The target was homeodomain-only protein from Aphidinae: MDFSNKAANNNIPLSDEVLEVLESQFNKVKTLHSTDLEIIAAELGVRDNDVKMWYTNRLAAWRRSQGLSDCFGQL

The starting antibody Fv, with heavy chain (HC) and light chain (LC) each numbered sequentially, was: VH: QVQLVQSGAEVKKPGASVKVSCKAFGYTFTDNVMHWVRQAPGQGLEWVGWILPKKGYTRYAQKFQGRVTMTRDTSISTAYMELSRLRSDDTAVYYCARAKEGYGPLLDSWGQGTMVTVSS VL: DIQMTQSPSSVSASVGDRVTIACQASQYISSLFNWYQQRPGKAPQLLIYAAKNLASGVPSRFSGSGSGTDFTLTINSLQPEDFATYYCQQALLNLRTFGGGTKLEIK

A model of the two together, with the target as the first chain:
């Protein structure tokens, strides 16, 4: 589990086991529909809003890392 | 405080269908996935599938695809499992079980079981 | 499908004994793994979740360990009410499968 996943999970009540699965899903597919996230939450036995919030935070963190890379490439 | 109450025993002939009900008490029915698990006489536990009552989403074990349908009626907090084209090896006790949220998927409350006997 | 291989299929033991039951997954499942106890004539009950956490009301003589593929249930100082069948279950995405069970018998 990398540093970005830990930051994305700040204040969301998800266990380390669940976070490991979510990070794996995120690494495979960056864009998942709301329905996909609801099914993932059902299979993991966690609240769909917690999964949605985690995914939103994780995607934002990933986009920031991509933007920072672009900035350095122009220098 | 959580209680799952299932419908009574059924005796069926091969080729028929059976529909088992599971009524939930003591929690908000729509908040938790409901699982179905069966156990043939003298045998182990076999997962059949789950339904999310809030949206009606389902997932079935591959073995039961095409023969099982899981539904619910949220107005009476009741889940249903229907198994069609019954054969003798479908003879089993069928359980519903609630998946508790918060720490991954754990089946913390089970119904009393429904015996389904399939015989010619 | 993830196969759960549970061993032994049965064990005979006396009150006061320590018993160890093993369960092996055919592929990595992290700690998404549970144990259930089923007493004769009763529905199963959750015993241990996430490999090592005792469910509410479960006595401390029960313990679970393992991660990844190899998991163990240990019962220390066996009591008369512990004679039951124990099932492991993997709880990874897309599948919910059980081990074949371990029947724990007196003597």
């Amino acid at each position: 589990m990398d540093f970005s996943n830990k930051a994305a999970n700040n204040n969301i009540p998800l266990s380390d086991e669940v976070l490991e699965v979510l990070e794996s899903q995120f690494n495979k597919v960056k864009t998942l529909h709301s329905t996909d996230l609801e099914i993932i939450a059902a299979e993991l036995g966690v609240r769909d809003n917690d999964v949605k919030m985690w995914y939103t935070n994780r995607l934002a963190a990933w986009r920031r890392s991509q933007g920072l890379s672009d900035c350095f490439g122009q220098l | 405080q959580v209680q799952l109450v299932q419908s009574g025993a059924e005796v069926k002939k091969p080729g028929a269908s059976v529909k088992v009900s599971c009524k939930a008490f003591g929690y908000t029915f729509t908040d938790n996935v409901m699982h179905w698990v069966r156990q043939a006489p003298g045998q182990g536990l076999e997962w059949v599938g789950w339904i999310l009552p809030k949206k009606g989403y389902t997932r079935y074990a591959q073995k039961f695809q095409g023969r099982v349908t899981m539904t619910r009626d949220t107005s009476i907090s009741t889940a249903y499992m229907e198994l069609s084209r019954l054969r003798s090896d479908d003879t089993a006790v069928y359980y519903c079980a609630r998946a508790k949220e918060g720490y991954g998927p754990l089946l913390d409350s089970w119904g009393q079981g429904t015996m389904v006997t399939v015989s010619s | 499908d993830i196969q759960m291989t549970q061993s032994p299929s049965s064990v005979s033991a006396s009150v006061g004994d320590r018993v160890t039951i093993a369960c092996q997954a055919s592929q990595y499942i992290s700690s998404l793994f549970n144990w259930y106890q089923q007493r004769p004539g009763k529905a199963p009950q959750l015993l241990i979740y996430a490999a090592k956490n005792l469910a509410s009301g479960v006595p401390s003589r029960f313990s679970g360990s393992g991660s990844g593929t190899d998991f163990t249930l240990t019962i220390n100082s066996l009591q008369p009410e512990d004679f039951a069948t124990y099932y492991c279950q993997q709880a990874l995405l897309n599948l919910r499968t059980f081990g074949g069970g371990t029947k724990l018998e007196i003597k």

Nothing here was measured; every structure and every effect on binding is a computed prediction.

The first mutant combined HC P105V with LC S31N. HC Pro105 had grazed target Glu43, Leu44 and Gly45, while LC Ser31 had rested against target Glu17. The predicted effect was unfavorable for binding, and the starting design remained the baseline. No reliable pose emerged, so there were no new contacts to interpret. Losing the proline may have loosened CDR-H3, but the two mutations could not be judged separately.

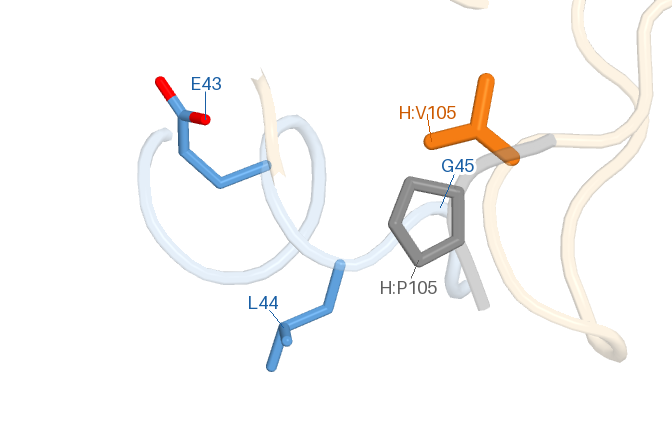
HC P105V is shown with the old side chain in gray, the new one in orange, and target Glu43, Leu44 and Gly45 in blue. In every panel, a dashed line is a polar contact in that particular model; the text goes by what most predictions agree on, which may be fewer bonds.

HC E101M replaced a CDR-H3 glutamate that had lain along the target loop of Gly45, Val46 and Arg47, forming a salt bridge with the arginine. With this mutation, affinity was expected to increase, and the mutant became the baseline. Methionine gave up the salt bridge but kept Gly45 and Val46 and reached target Ala42. A flexible, nonpolar side chain probably suited this patch better than a carboxylate, which is costly to strip of water.

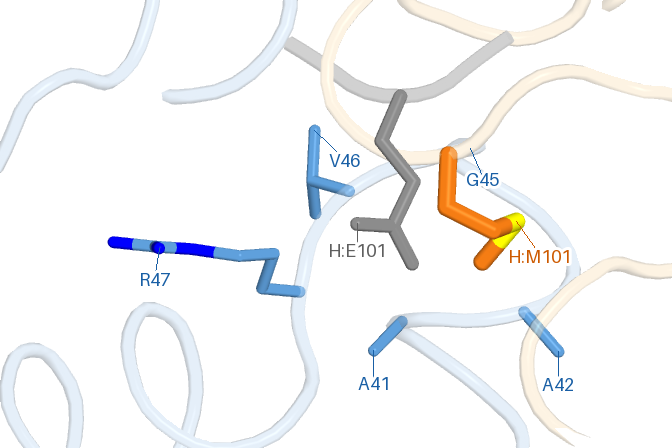
HC E101M is shown with target Ala41, Ala42, Gly45, Val46 and Arg47.

LC S31K and LC L32F changed neighboring CDR-L1 residues, both of which had leaned on target Glu17. The model indicated a stronger interface, and both were carried forward. LC Lys31 still touched Glu17, while LC Phe32 also reached target Val18, Val21 and Leu44. Elsewhere, LC Asn94 gained a backbone hydrogen bond to target Glu43, and HC Met101 lost touch with Gly45. The ring's coverage of a hydrophobic patch seemed the likeliest explanation, though a lysine near an acidic residue could also have helped.

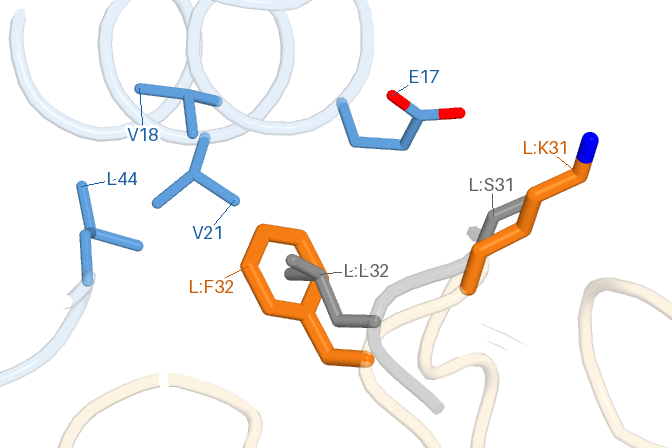
LC L32F and LC S31K are shown with target Glu17, Val18, Val21 and Leu44.

HC Y57M was paired with HC Y103W. In CDR-H2, Tyr57 had covered target Thr35, Glu38 and Ile39 and hydrogen-bonded to Glu38; in CDR-H3, Tyr103 had only brushed target Gly45. Built into the binder, these mutations made it a looser predicted partner, and they were dropped. HC Met57 touched only Glu38, without the hydrogen bond, and HC Trp103 remained marginal. The loss plausibly came from position 57, where tyrosine had offered the helix both a broad face and a hydroxyl.

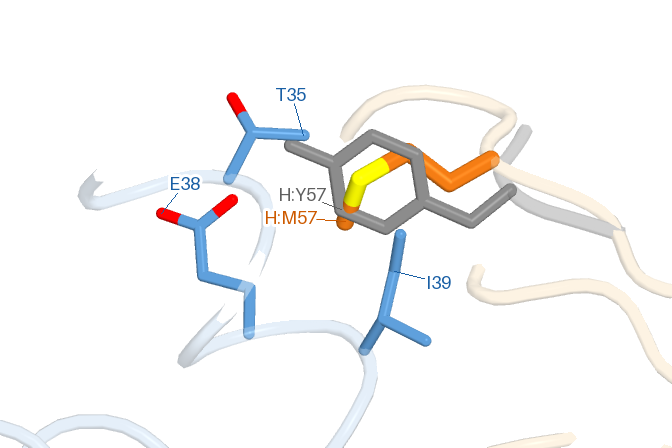
HC Y57M is shown with target Thr35, Glu38 and Ile39.

HC R59V came with LC L93M. Arg59 in CDR-H2 had touched target Ile39, and Leu93 in CDR-L3 had nestled among target Val21, Gln25, Ile40, Glu43 and Leu44. The computed effect was strongly unfavorable for binding, so the baseline stood. LC Met93 kept the same neighbors, but HC Val59 hardly reached Ile39 or Glu43. LC Tyr28 also lost its hydrogen bond to target Glu20, and LC Phe32 lost Val18. Removing a long, positive side chain beside an acidic helix may have mattered, although a poorer methionine fit could not be excluded.

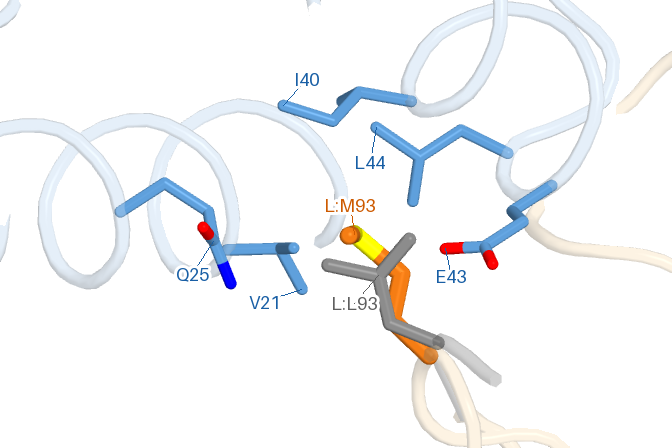
LC L93M is shown with target Val21, Gln25, Ile40, Glu43 and Leu44.

LC R96F replaced a CDR-L3 arginine that had hydrogen-bonded to the backbone of target Glu43. In this case affinity was expected to decrease, and arginine was retained. Phenylalanine made no lasting target contact. HC Trp50 also lost target Ile39, and LC Tyr28 and Ser30 lost their hydrogen bonds to Glu20. A ring with neither a charge nor a donor group was probably a poor match for this polar site.

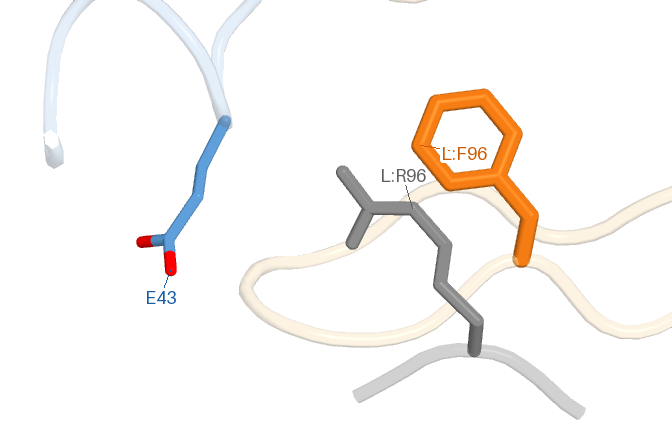
LC R96F is shown with target Glu43.

LC F32Y added a hydroxyl to the ring that had contacted target Glu17, Val18, Val21 and Leu44. The model indicated a much weaker interface, and phenylalanine stayed. Tyrosine kept Glu17 and hydrogen-bonded to the Val18 backbone but lost Val21 and Leu44. Hydrogen bonds from HC Gly104 to target Gly45, and from LC Tyr28 and Ser30 to Glu20, also disappeared. Satisfying the hydroxyl apparently pulled the ring off its hydrophobic patch, at a cost the new bond could not repay.

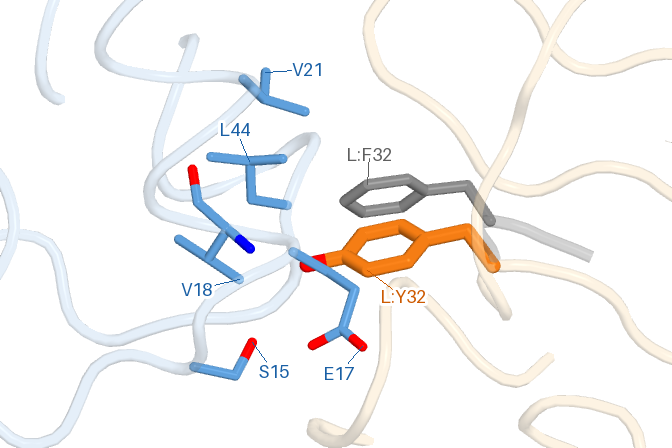
LC F32Y is shown with target Ser15, Glu17, Val18, Val21 and Leu44.

LC L93D changed the leucine lying among target Val21, Gln25, Ile40, Glu43 and Leu44. With it, the binder was predicted to be a looser partner, and the baseline held. Aspartate found no stable contact, and neighboring LC Asn94 still touched Glu43 but lost its backbone hydrogen bond. A short, negative side chain was probably unwelcome among hydrophobic residues bordered by a glutamate.

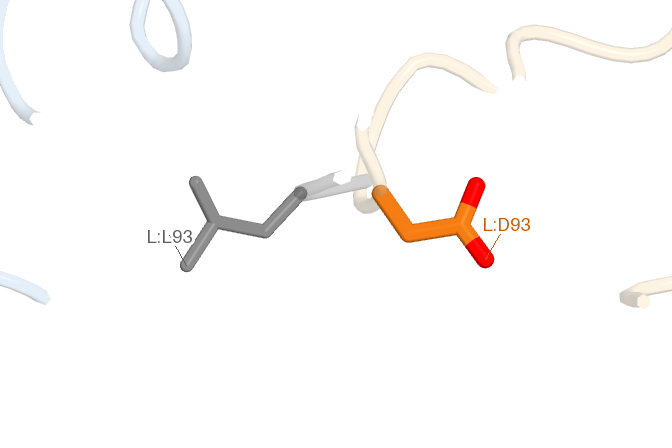
LC L93D is shown with the old binder laid onto the new pose and no target residue near enough to draw.

HC G104I was combined with LC R96D. Gly104 in CDR-H3 had shared a backbone-to-backbone hydrogen bond with target Gly45, and LC Arg96 had bonded to the Glu43 backbone. The predicted effect was unfavorable for binding, and neither was kept. Both bonds vanished: isoleucine only skimmed target Glu17 and Leu44, and aspartate made no persistent contact. A branched residue may have distorted the loop, and the acid may have been repelled by Glu43.

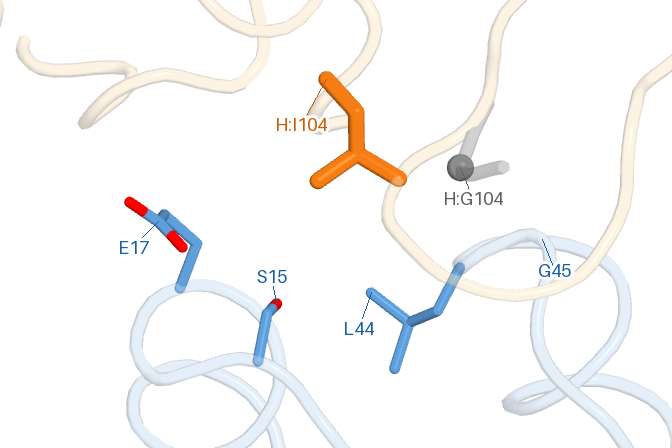
HC G104I is shown with target Ser15, Glu17, Leu44 and Gly45.

HC L52Y accompanied HC M101Q. Leu52 in CDR-H2 had grazed target Ala42, while Met101 in this baseline had lain against target Val46 and Arg47. With these mutations, affinity was expected to fall, so both were set aside. HC Tyr52 scarcely reached target Asp48, and HC Gln101 contacted Gly45, which lost its hydrogen bond to HC Gly104. The result fitted a preference for a nonpolar residue at 101, though the tyrosine might have shared the blame.

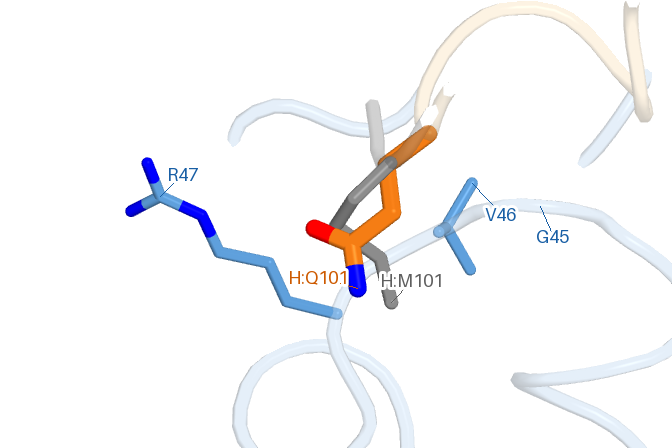
HC M101Q is shown with target Gly45, Val46 and Arg47.

HC R59Y was tried with LC S30R. HC Arg59 had rested on target Ile39, and Ser30 in CDR-L1 had hydrogen-bonded to target Glu20. The modelled interface weakened greatly, and the baseline was retained. LC Arg30 formed a salt bridge with Glu20, but LC Tyr28 lost its bond there, and HC Tyr59 only brushed target Glu43. The HC Gly104 bond to Gly45 also went. Both mutants lacking HC Arg59 thus fared very poorly, suggesting that it mattered, although neither changed it alone.

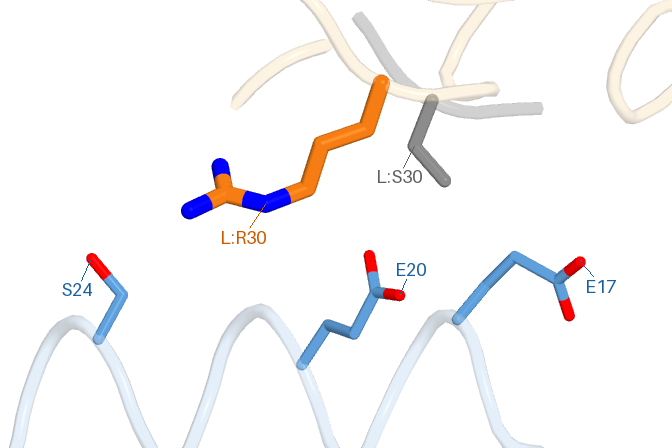
LC S30R is shown with target Glu17, Glu20 and Ser24.

HC A99M lengthened a CDR-H3 residue that had made no regular contact with the target. This made the binder a tighter predicted partner, and the mutant became the baseline. Met99 reached target Gly45, and HC Met101 regained Ala42 and Gly45. The longer side chain probably filled space beside the target loop, outweighing the loss of HC Trp50's contact with Ile39 and LC Asn94's backbone bond to Glu43.

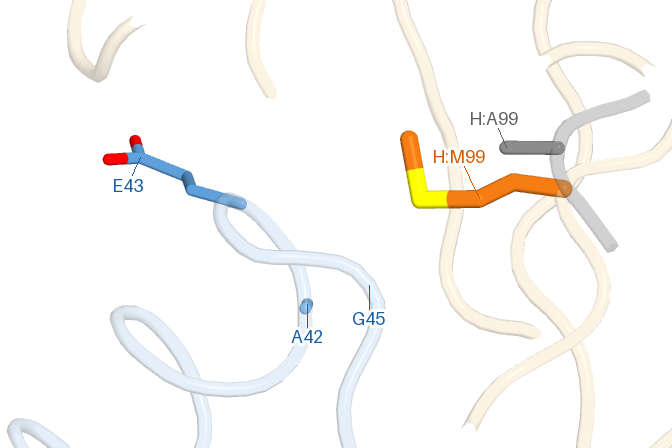
HC A99M is shown with target Ala42, Glu43 and Gly45.

HC V33F was joined by HC M99Q. Val33 in CDR-H1 had sat against target Ala42, and Met99 against target Gly45. The computed effect was strongly unfavorable for binding, and both were discarded. The mutant could not be placed reliably on the target, so contacts offered no explanation. Crowding by the larger ring and burial of a polar amide were both possibilities.

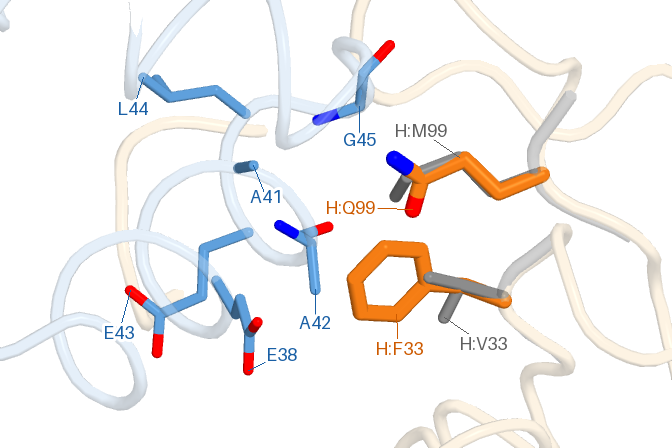
HC V33F and HC M99Q are laid onto the earlier design's pose, beside target Glu38 and Ala41 through Gly45.

HC G104H and LC R96Y replaced residues that had hydrogen-bonded to the backbones of target Gly45 and Glu43, respectively. With this pair, affinity was expected to drop sharply, and the baseline stayed. Tyrosine preserved the Glu43 bond and histidine bonded to target Glu17, but HC positions 103 and 104 both lost their backbone bonds to Gly45. As with isoleucine, a side chain at 104 may have disrupted the loop's fit; losing the positive charge at LC 96 may also have counted.

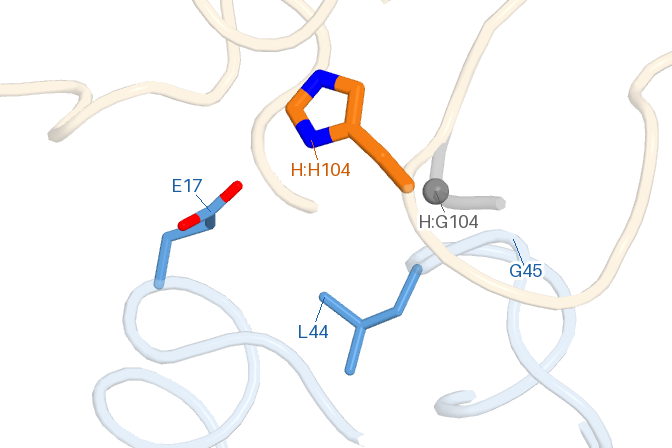
HC G104H is shown with target Glu17, Leu44 and Gly45.

HC L106Q and LC L95P changed leucines in CDR-H3 and CDR-L3, neither of which had consistently touched the target. The model indicated a stronger interface, and both entered the baseline. The new residues made no stable target contact either. HC Trp50 regained target Ile39, while HC Arg59 lost a salt bridge with Glu43. These contacts did not clearly explain the gain, which may have come indirectly through loop shape.

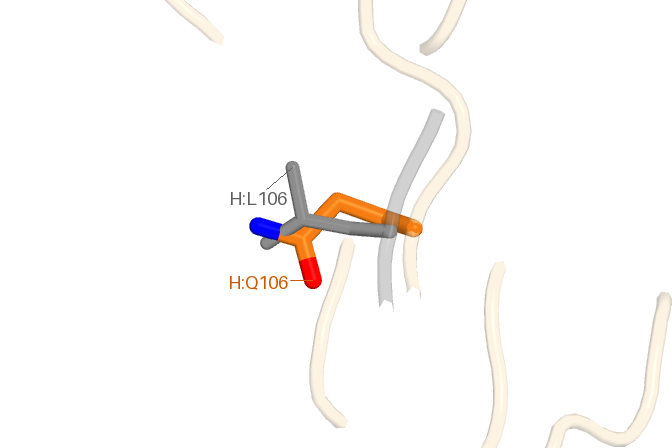
HC L106Q is shown with no target residue near enough to draw.

LC K31L replaced the lysine resting against target Glu17. The binder was predicted to be an essentially unchanged partner, so lysine was kept. Leucine touched Glu17 too, suggesting that charge mattered little here and that the earlier CDR-L1 gain owed more to LC Phe32.

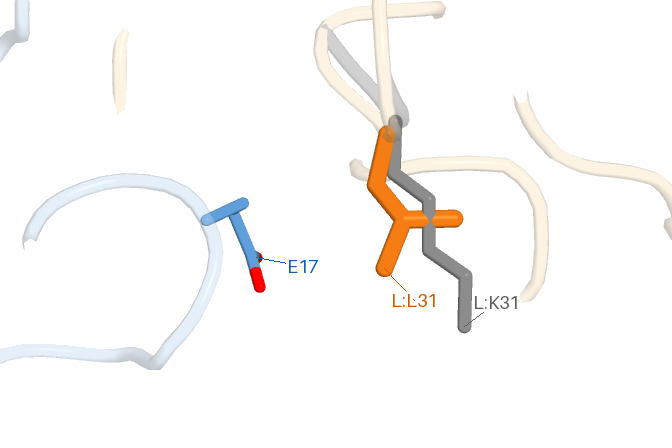
LC K31L is shown with target Glu17.

The best design, predicted to bind far better than the start, carried HC A99M, E101M and L106Q with LC S31K, L32F and L95P: VH: QVQLVQSGAEVKKPGASVKVSCKAFGYTFTDNVMHWVRQAPGQGLEWVGWILPKKGYTRYAQKFQGRVTMTRDTSISTAYMELSRLRSDDTAVYYCARMKMGYGPQLDSWGQGTMVTVSS VL: DIQMTQSPSSVSASVGDRVTIACQASQYISKFFNWYQQRPGKAPQLLIYAAKNLASGVPSRFSGSGSGTDFTLTINSLQPEDFATYYCQQALLNPRTFGGGTKLEIK

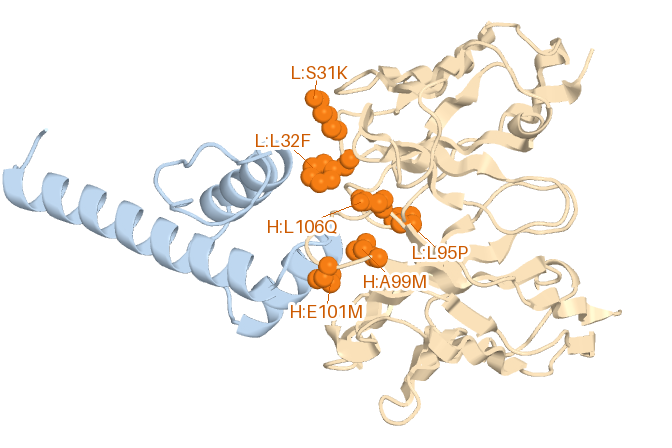
The whole final complex is shown with the target in pale blue, the binder in pale orange, and side chains that differ from the start as orange spheres.

Overall, the predictions favored nonpolar side chains against the target's hydrophobic surfaces. The clearest case was phenylalanine at LC 32, over target Val18, Val21 and Leu44. Methionines at HC 99 and 101 suited the stretch from target Ala41 to Gly45, where the backbones of HC Gly102, Tyr103 and Gly104 all hydrogen-bonded to Gly45. Along the acidic helix, the favored design kept aromatic HC Trp50 and Tyr57, small HC Val33 against target Ala42, and long positive side chains: HC Lys55 by Glu38, HC Arg59 by Ile39 and LC Arg96 by Glu43. LC 31 accepted either lysine or leucine.

The predictions disfavored a hydroxyl on the LC 32 ring, an acid at LC 93 and phenylalanine at LC 96. Less certainly, because those mutations came in pairs, they also argued against bulk at HC 33 or 104, glutamine at HC 99 or 101, and replacing HC Tyr57, Arg59 or Pro105.